Engineer: The target is the serine-protein kinase RsbW from Actinomycetota.

Target sequence: MATGEVRLEVPAAPEFLRISRIMAAGVASRVGFTLDEVEDLRIAIDEVCFSLVGARGRTGTISLRYLLEDHQLSVEGTGRFSDGLGNEPVVSALSNQILAAVVDECELSAGAEGPQFRLVKRHRSA

Starting minibinder: SNKEKDEILYQLMPRKASRMSYYKPEPHHHHGHSFDDEELEKLLDEYGIDEDEKKMLKRLYKVLKPIIDKYFEELEQ

The predicted pose of the binder on its target:
């Protein structure tokens, strides 16, 4: 089973956030997730990135850490924005239900540097 | 129902808001309360969604369908 850490920093704009979903698919495949589990993880990444940056994006960057462990993948993200719009993630009830259906753990919070998330998806076999 | 299909489409498309802002689909011919794979493929093509994103959105539809169905079910109570 692969273990390690991959870091990614992209502008907080929709066309660049697509790279975070591509990276998620690559990392999840290396850990041995099924095709459906890979797509579930990509859905979760899309949801949490949307909660941090909204539909238009923000001025600044989002930094992601993909942490590969034996039977799970953790993804942490932090937005660093210069638009003065505050650090609270925007999460709808539907988004929370989607996240609950596709990953095992998800936390969203206002961090000191900007809004942030942490999600975990577990895989029981390699 | 057509309301459920419209809600699901609405939830699928906001993440691609830049693409949706210049396309307005015709509001007719919603078959039943669910999309089969072929119908969904055609709609996603009409929105200009590339093949990679179509995979994710097709999976998202399967995740959303039971959530939206339950929501509409609860409104009847």
């Amino acid at each position: 089973m692969a273990t390690g850490e991959v870091r990614l920093e992209v502008p907080a704009a929709p066309e660049f956030l697509r790279i975070s979903r591509i990276m998620a698919a690559g990392v999840a495949s290396r850990v041995g997730f099924t095709l459906d589990e890979v797509e579930d993880l990509r859905i979760a990444i899309d949801e949490v990135c949307f909660s941090l940056v909204g539909a238009r994006g923000r001025t600044g960057t989002i930094s992601l850490r993909y942490l590969l462990e034996d039977h799970q993948l953790s993804v942490e993200g932090t937005g660093r924005f210069s638009d003065g719009l505050g650090n609270e993630p925007v999460v709808s009830a539907l988004s929370n239900q989607i996240l609950a259906a596709v990953v095992d753990e998800c936390e969203l919070s206002a961090g000191a540097e900007g809004p942030q998330f942490r999600l975990v998806k577990r895989h029981r076999s390699a | 129902s057509n309301k459920e299909k419209d809600e699901i489409l609405y939830q699928l498309m906001p993440r691609k808001a830049s693409r949706m802002s210049y396309y307005k689909p015709e509001p007719h011919h919603h078959h039943g309360h669910s999309f089969d794979d072929e119908e969904l493929e055609k709609l996603l093509d009409e929105y200009g969604i590339d093949e990679d994103e179509k995979k994710m959105l097709k999976r998202l539809y399967k995740v959303l369908k039971p959530i939206i169905d339950k929501y509409f079910e609860e409104l009847e109570q």

Analyst: All structures and binding effects here are model predictions, and experiments might show something different.

Engineer: The first mutant is E53Q. Glu53, in the binder's third helix, forms a salt bridge with target Arg21. Is predicted binding up, down or flat?

Analyst: Down, and the model cannot place the mutant reliably. Glutamine has a similar shape but no charge, so losing the attraction to Arg21 probably matters.

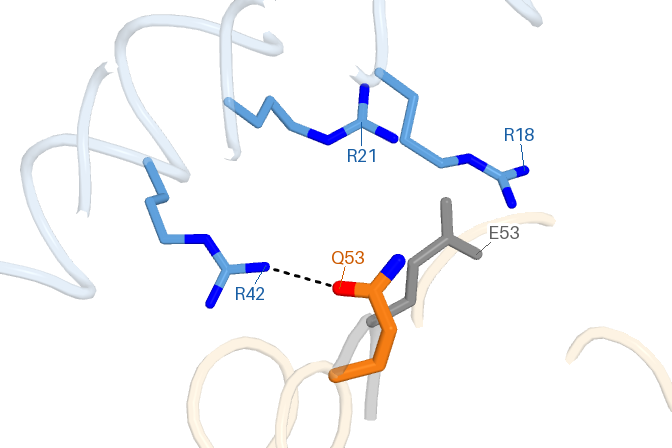
E53Q near target Arg18, Arg21 and Arg42, with the old side chain gray, the new one orange and the target's residues blue. The close-ups each come from a single predicted structure, whose polar contacts are dashed; the description keeps to bonds found in a majority of the models.

Engineer: Binder Arg19, in the first helix, has no stable contact with the target. Does R19I reduce predicted affinity?

Analyst: Yes, it does, and the binding position becomes uncertain. The contacts don't explain why.

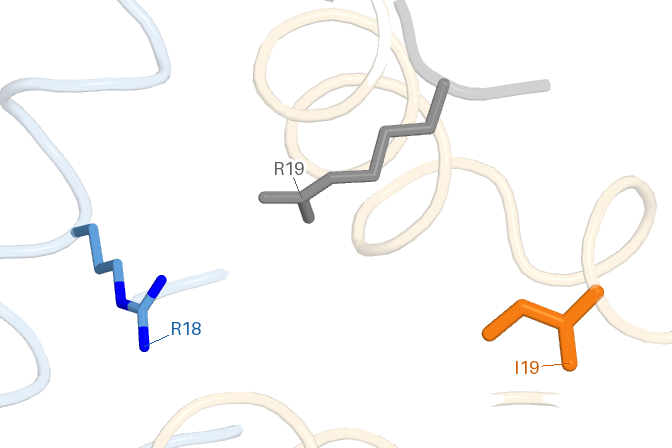
R19I overlaid on the earlier pose, near target Arg18.

Engineer: Binder Lys16 sits near the like charge of target Arg21, which Glu53 pairs with. Is K16Y with E53R predicted to harm or help?

Analyst: Harm, apparently, with no dependable pose. Tyrosine could relieve one repulsion, but Arg53 would turn an attraction into another. The starting design stays as the template.

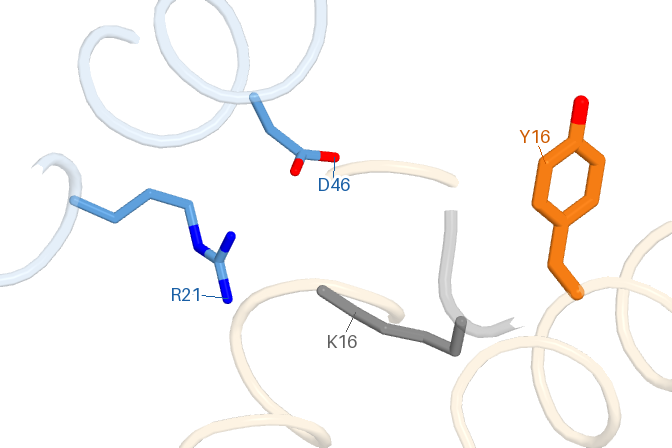
K16Y overlaid on the earlier pose, near target Arg21 and Asp46.

Engineer: Next is D52R with I68V, both in the third helix. Asp52 forms a salt bridge with target Arg42, while Ile68 has no regular partner. Which way does computed binding move?

Analyst: Down, without a settled pose. An arginine facing Arg42 plausibly repels it, though I68V may contribute.

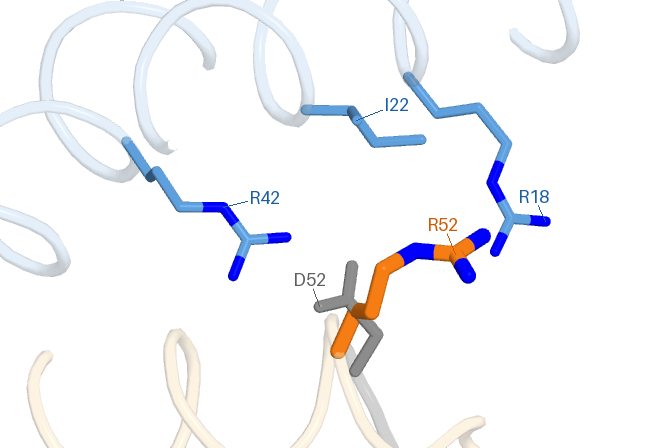
D52R beside target Arg18, Ile22 and Arg42.

Engineer: Binder Val63 rests against target Val102, and binder Ile67 against target Gln97. Do V63I and I67V lower the expected affinity?

Analyst: Yes, greatly, and no trustworthy complex emerges. One side chain gains a carbon and the other loses one, so this patch may demand a close fit. Either edit could be responsible.

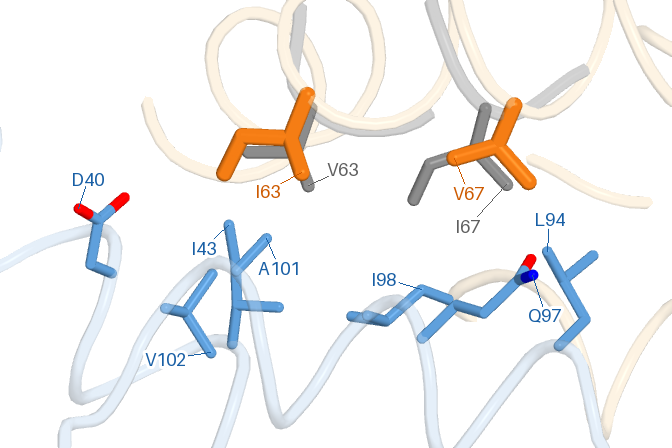
V63I and I67V near target Gln97, Ile98, Ala101 and Val102.

Engineer: Now D52E, M56R and R59V. Asp52 pairs with target Arg42. Met56 lies against target Arg21, Arg42 and Ile43, with a backbone hydrogen bond to Glu39. Arg59 touches target Glu39 and Ile43 and forms salt bridges with Asp36 and Asp40. Harmful or helpful in the model?

Analyst: Very harmful, it seems, and the pose is unresolved. Arg56 would bring positive charge among the target's arginines, while Val59 cannot pair with its aspartates. Both are plausible causes.

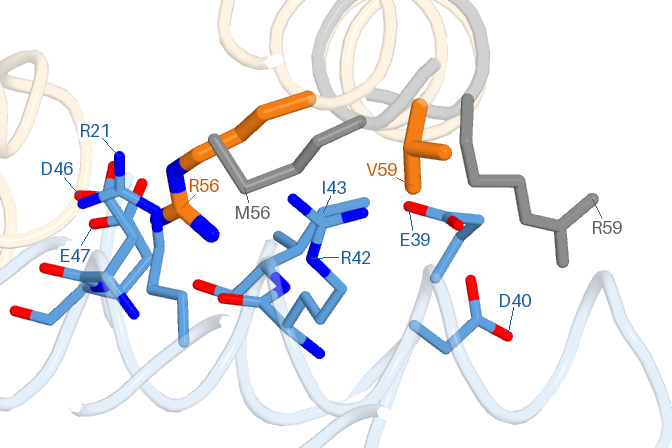
R59V and M56R overlaid on the earlier pose, near target Arg21, Asp40, Arg42 and Ile43.

Engineer: What about L12I with D52Y? Leu12, in the binder's first helix, holds no lasting contact, and Asp52 has its bridge to target Arg42. Does predicted binding rise, fall or hold?

Analyst: It rises sharply, and this becomes the template. Ile12 meets target Leu94, which binder Gln11 and Leu64 no longer touch. Tyr52 lies against target Ile22 and Arg42, and hydrogen-bonds to Arg42 and the backbone of Arg21 and Ile22.

The first helix also changes partners. Binder Lys16 replaces Arg15 in pairing with target Glu47, and binder Arg19 reaches target Asp46 and Phe50. A better seating of that helix may explain the gain, but neither edit can take sole credit.

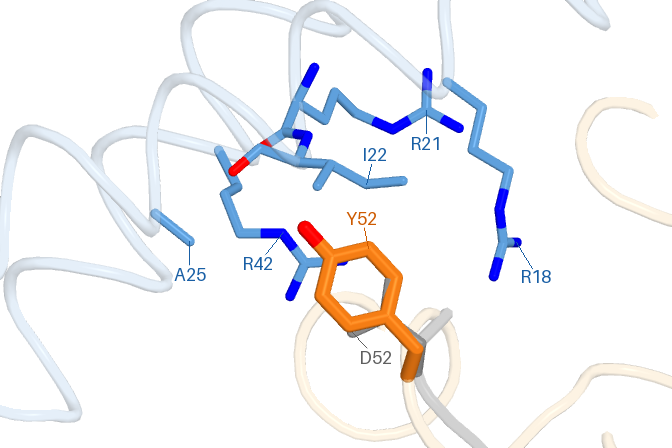
D52Y beside target Arg21, Ile22 and Arg42.

Engineer: Met20, in the binder's first helix, leans on target Asp46. Does M20L weaken modelled binding?

Analyst: No, it strengthens it, so the template takes Leu20. The leucine only grazes target Arg21 and Asp46, so added contact is no explanation. Its tendency to favor helices might help.

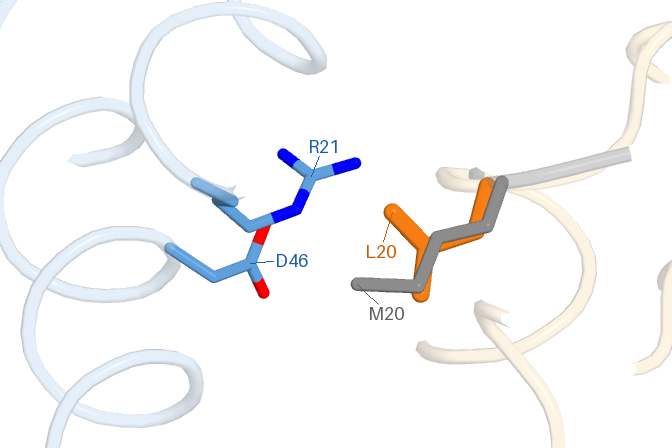
M20L near target Arg21 and Asp46.

Engineer: Next come H33D and Y52I. His33 is in a binder loop with no stable target contact. Tyr52 touches target Ile22 and hydrogen-bonds to Arg42. Is the pair predicted to hurt or help?

Analyst: Neither, apparently, so the template stands. Asp33 finds no partner, Ile52 keeps just the backbone hydrogen bond to Arg42, and binder Arg19 adds one to target Asp46's backbone. The tyrosine ring seems dispensable.

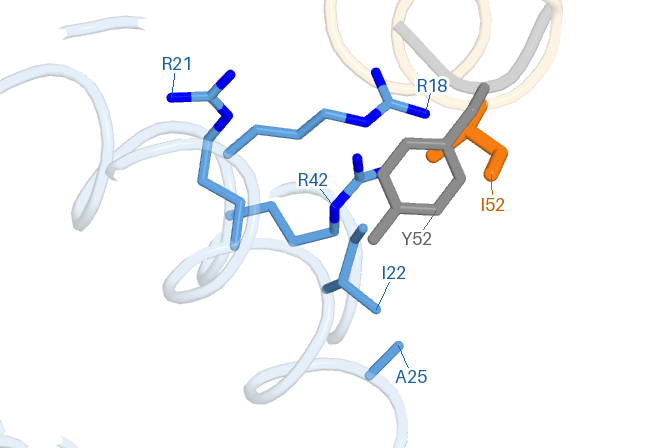
Y52I near target Arg21, Ile22 and Arg42.

Engineer: Consider I12L, R19F and E53Q. Ile12 touches target Leu94. Arg19 pairs with target Asp46 and Glu47 and lies against Phe50. Glu53 now bridges target Arg18, Arg21 and Arg42. Where does computed binding go?

Analyst: Far down, with no credible placement. E53Q already hurt alone, making it a likely contributor, but the other edits could add to the loss.

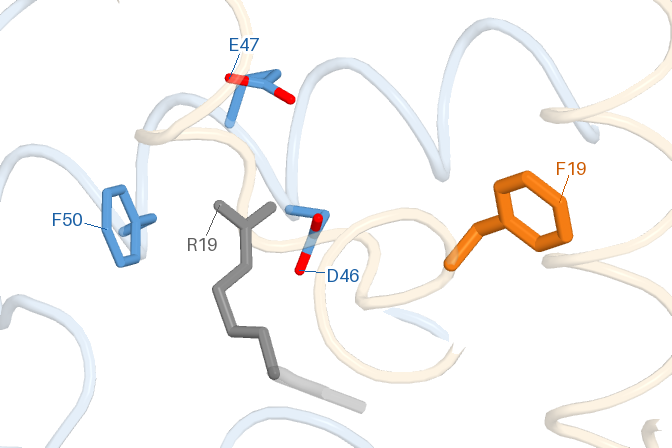
R19F overlaid on the earlier pose, near target Asp46, Glu47 and Phe50.

Engineer: Do R19M, E53D and R59E cut predicted affinity? Arg19 and Glu53 have those same partners, and Arg59 pairs with target Asp36 and Asp40.

Analyst: Yes, severely, and the model settles on no pose. Glu59 would face like charges, and the shorter Asp53 may not reach all the arginines. Their effects can't be separated from that of Met19.

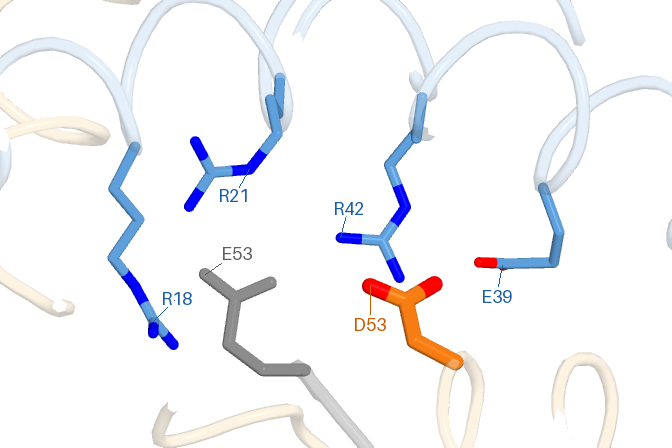
E53D overlaid on the earlier pose, near target Arg18, Arg21 and Arg42.

Engineer: Now Y22G, K24Y and Y52I. In the binder's loop, Tyr22 has no consistent target contact and Lys24 just brushes target Pro14. Tyr52 still meets target Ile22 and Arg42. Harmful or helpful, by prediction?

Analyst: Helpful, apparently, and all three enter the template. Neither Gly22 nor Tyr24 engages the target steadily, and Ile52 retains the backbone bond to Arg42. Y52I brought no gain alongside H33D, so the loop edits may be responsible, though the contacts don't show how.

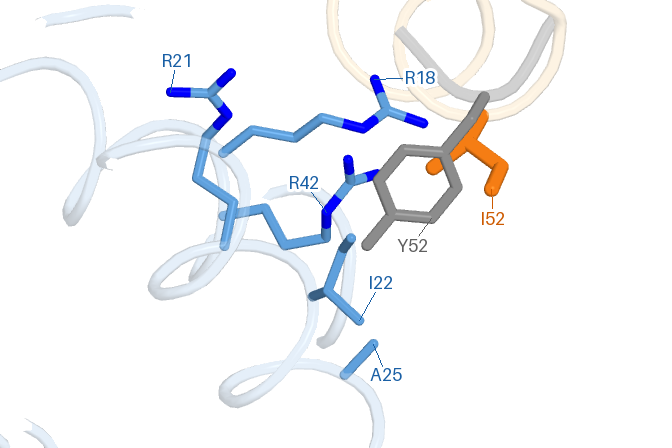
Y52I beside target Arg18, Ile22 and Arg42.

Engineer: Neither binder His33 nor Tyr61, in the third helix, keeps a target contact. Is expected binding higher, lower or level after H33D and Y61A?

Analyst: Lower. The replacements find no partners either. H33D was part of a neutral mutant earlier, so I suspect Ala61, perhaps because the large tyrosine supports the binder's fold.

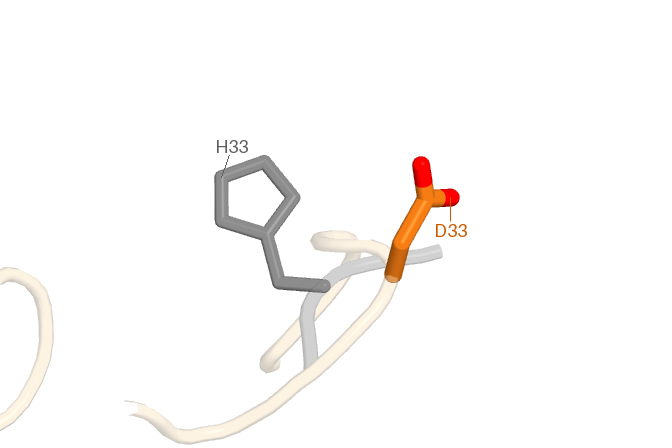
H33D with the old binder overlaid on the new pose and no target residue close enough to draw.

Engineer: Binder Glu53 bridges the target's arginine cluster, and Arg59 lies along target Asp36, Glu39, Asp40 and Ile43. Do E53Y and R59W reduce computed affinity?

Analyst: Yes, by a lot, leaving the pose in doubt. Bulky neutral rings probably cannot replace the charge pairing at these sites.

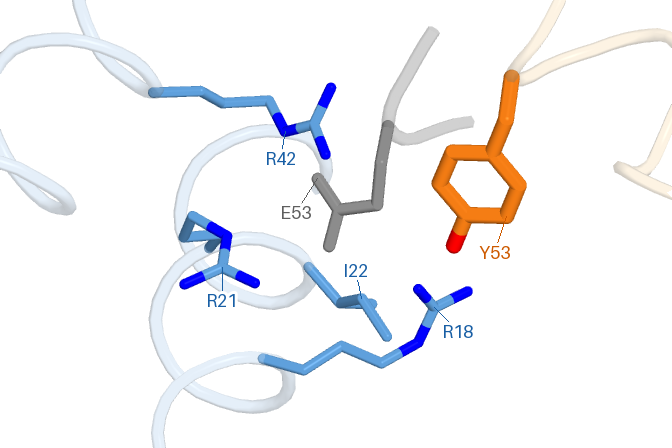
E53Y overlaid on the earlier pose, near target Arg18, Arg21 and Arg42.

Engineer: Binder Leu20 skims target Arg21 and Asp46, while Leu64 nestles against target Ile98. Does the model find L20E with L64K damaging or useful?

Analyst: Badly damaging, it appears, with no reliable complex. Lys64 would put a charge against a hydrophobic surface, and Glu20 might repel Asp46.

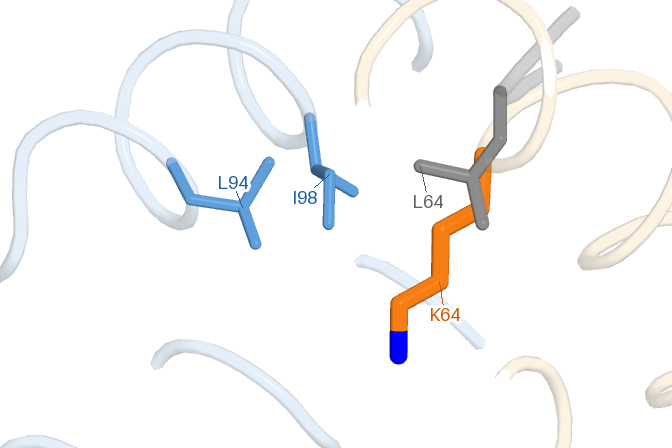
L64K near target Leu94 and Ile98.

Engineer: Next are L20D, K55R and R59F. Leu20 has those light contacts, Lys55 scarcely reaches target Glu39, and Arg59 bridges target Asp36 and Asp40. Predicted binding: up, down or flat?

Analyst: Steeply down, and the placement is uncertain. Phe59 gives up the salt bridges, and Asp20 may strain the helix or repel target Asp46. Keeping a positive charge at 55 doesn't compensate.

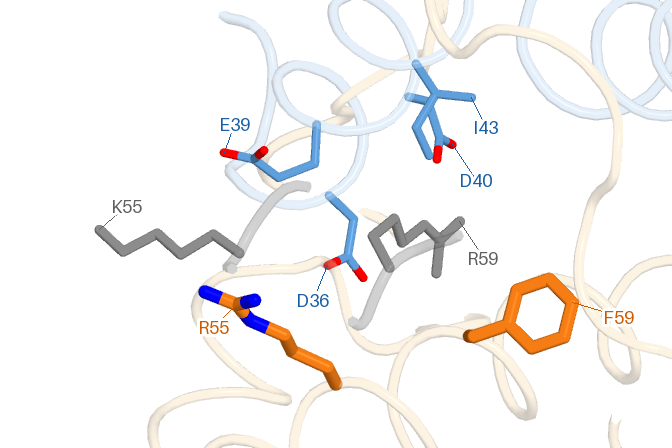
R59F and K55R overlaid on the earlier pose, near target Asp36, Glu39, Asp40 and Ile43.

Engineer: Tyr47, in the binder's second helix, has no persistent target contact. Does Y47H lower modelled affinity?

Analyst: Yes, it lowers it. His47 makes no steady contact either, so any cause is probably indirect, perhaps in the binder's own packing.

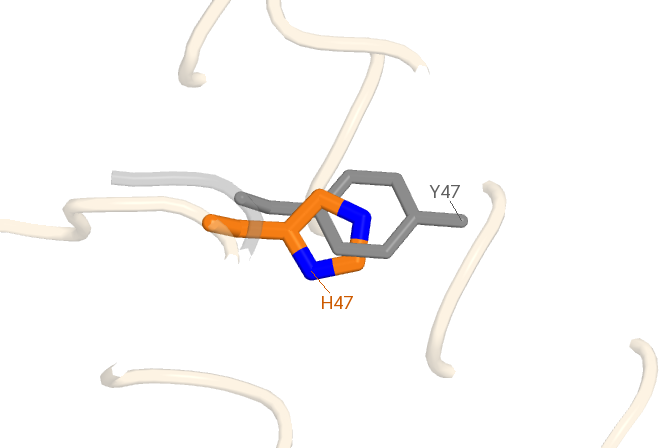
Y47H, with no target residue close enough to draw.

Engineer: Binder Arg19 forms salt bridges with target Asp46 and Glu47 and rests on Phe50. Is R19Q predicted to be harmful or helpful?

Analyst: Neither, apparently, and the template keeps Arg19. Gln19 loses the bridges but still meets Phe50, while binder Lys16 gains a bridge to Asp46. That neighbor may make up for the missing charge.

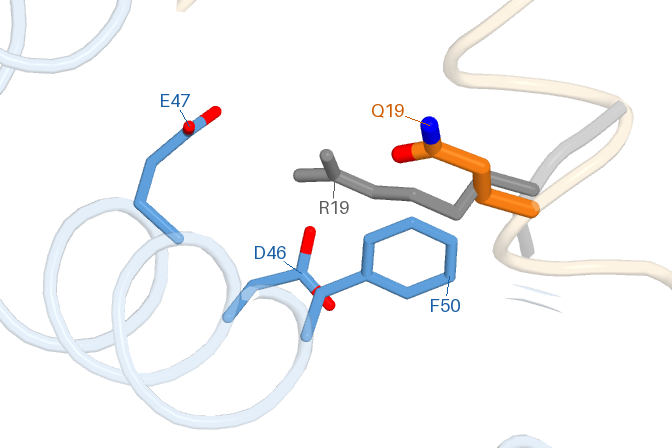
R19Q near target Asp46, Glu47 and Phe50.

Engineer: Which design is best overall?

Analyst: The template carrying L12I, M20L, Y22G, K24Y and D52I. It is predicted to bind far better than the start, with a confidently modelled interface.

Final sequence: SNKEKDEILYQIMPRKASRLSGYYPEPHHHHGHSFDDEELEKLLDEYGIDEIEKKMLKRLYKVLKPIIDKYFEELEQ

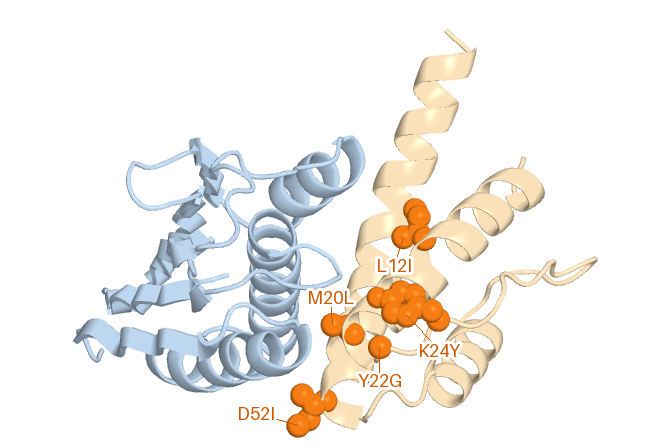
The final complex, with the target pale blue, the binder pale orange and the side chains that differ from the start as orange spheres.

Engineer: What does this target want from a binder?

Analyst: The predictions favor opposite charges matched around a hydrophobic patch. Binder Glu53 faces target Arg18, Arg21 and Arg42, with binder Asp50 also pairing with Arg18. Binder Arg59 faces target Asp36 and Asp40. Every mutant altering 53 or 59 fares worse, though only E53Q stands alone. Binder Met56, Leu60, Val63, Leu64 and Ile67 supply nonpolar side chains along target Ile43, Gln97, Ile98 and Val102.

In the binder's first helix, the predictions favor Ile12 against target Leu94, leucine at 20, and positive charge near target Asp46 and Glu47, from Lys16 and Arg19. Glutamine also serves at 19, and position 52 accepts tyrosine or isoleucine.

They argue against positive charge at 52, 53 or 56, acids at 20 or 59, lysine at 64, and resizing 63 and 67 together, although those warnings come from combined edits. They also favor keeping Tyr47, and probably Tyr61, even though neither holds a steady contact with the target.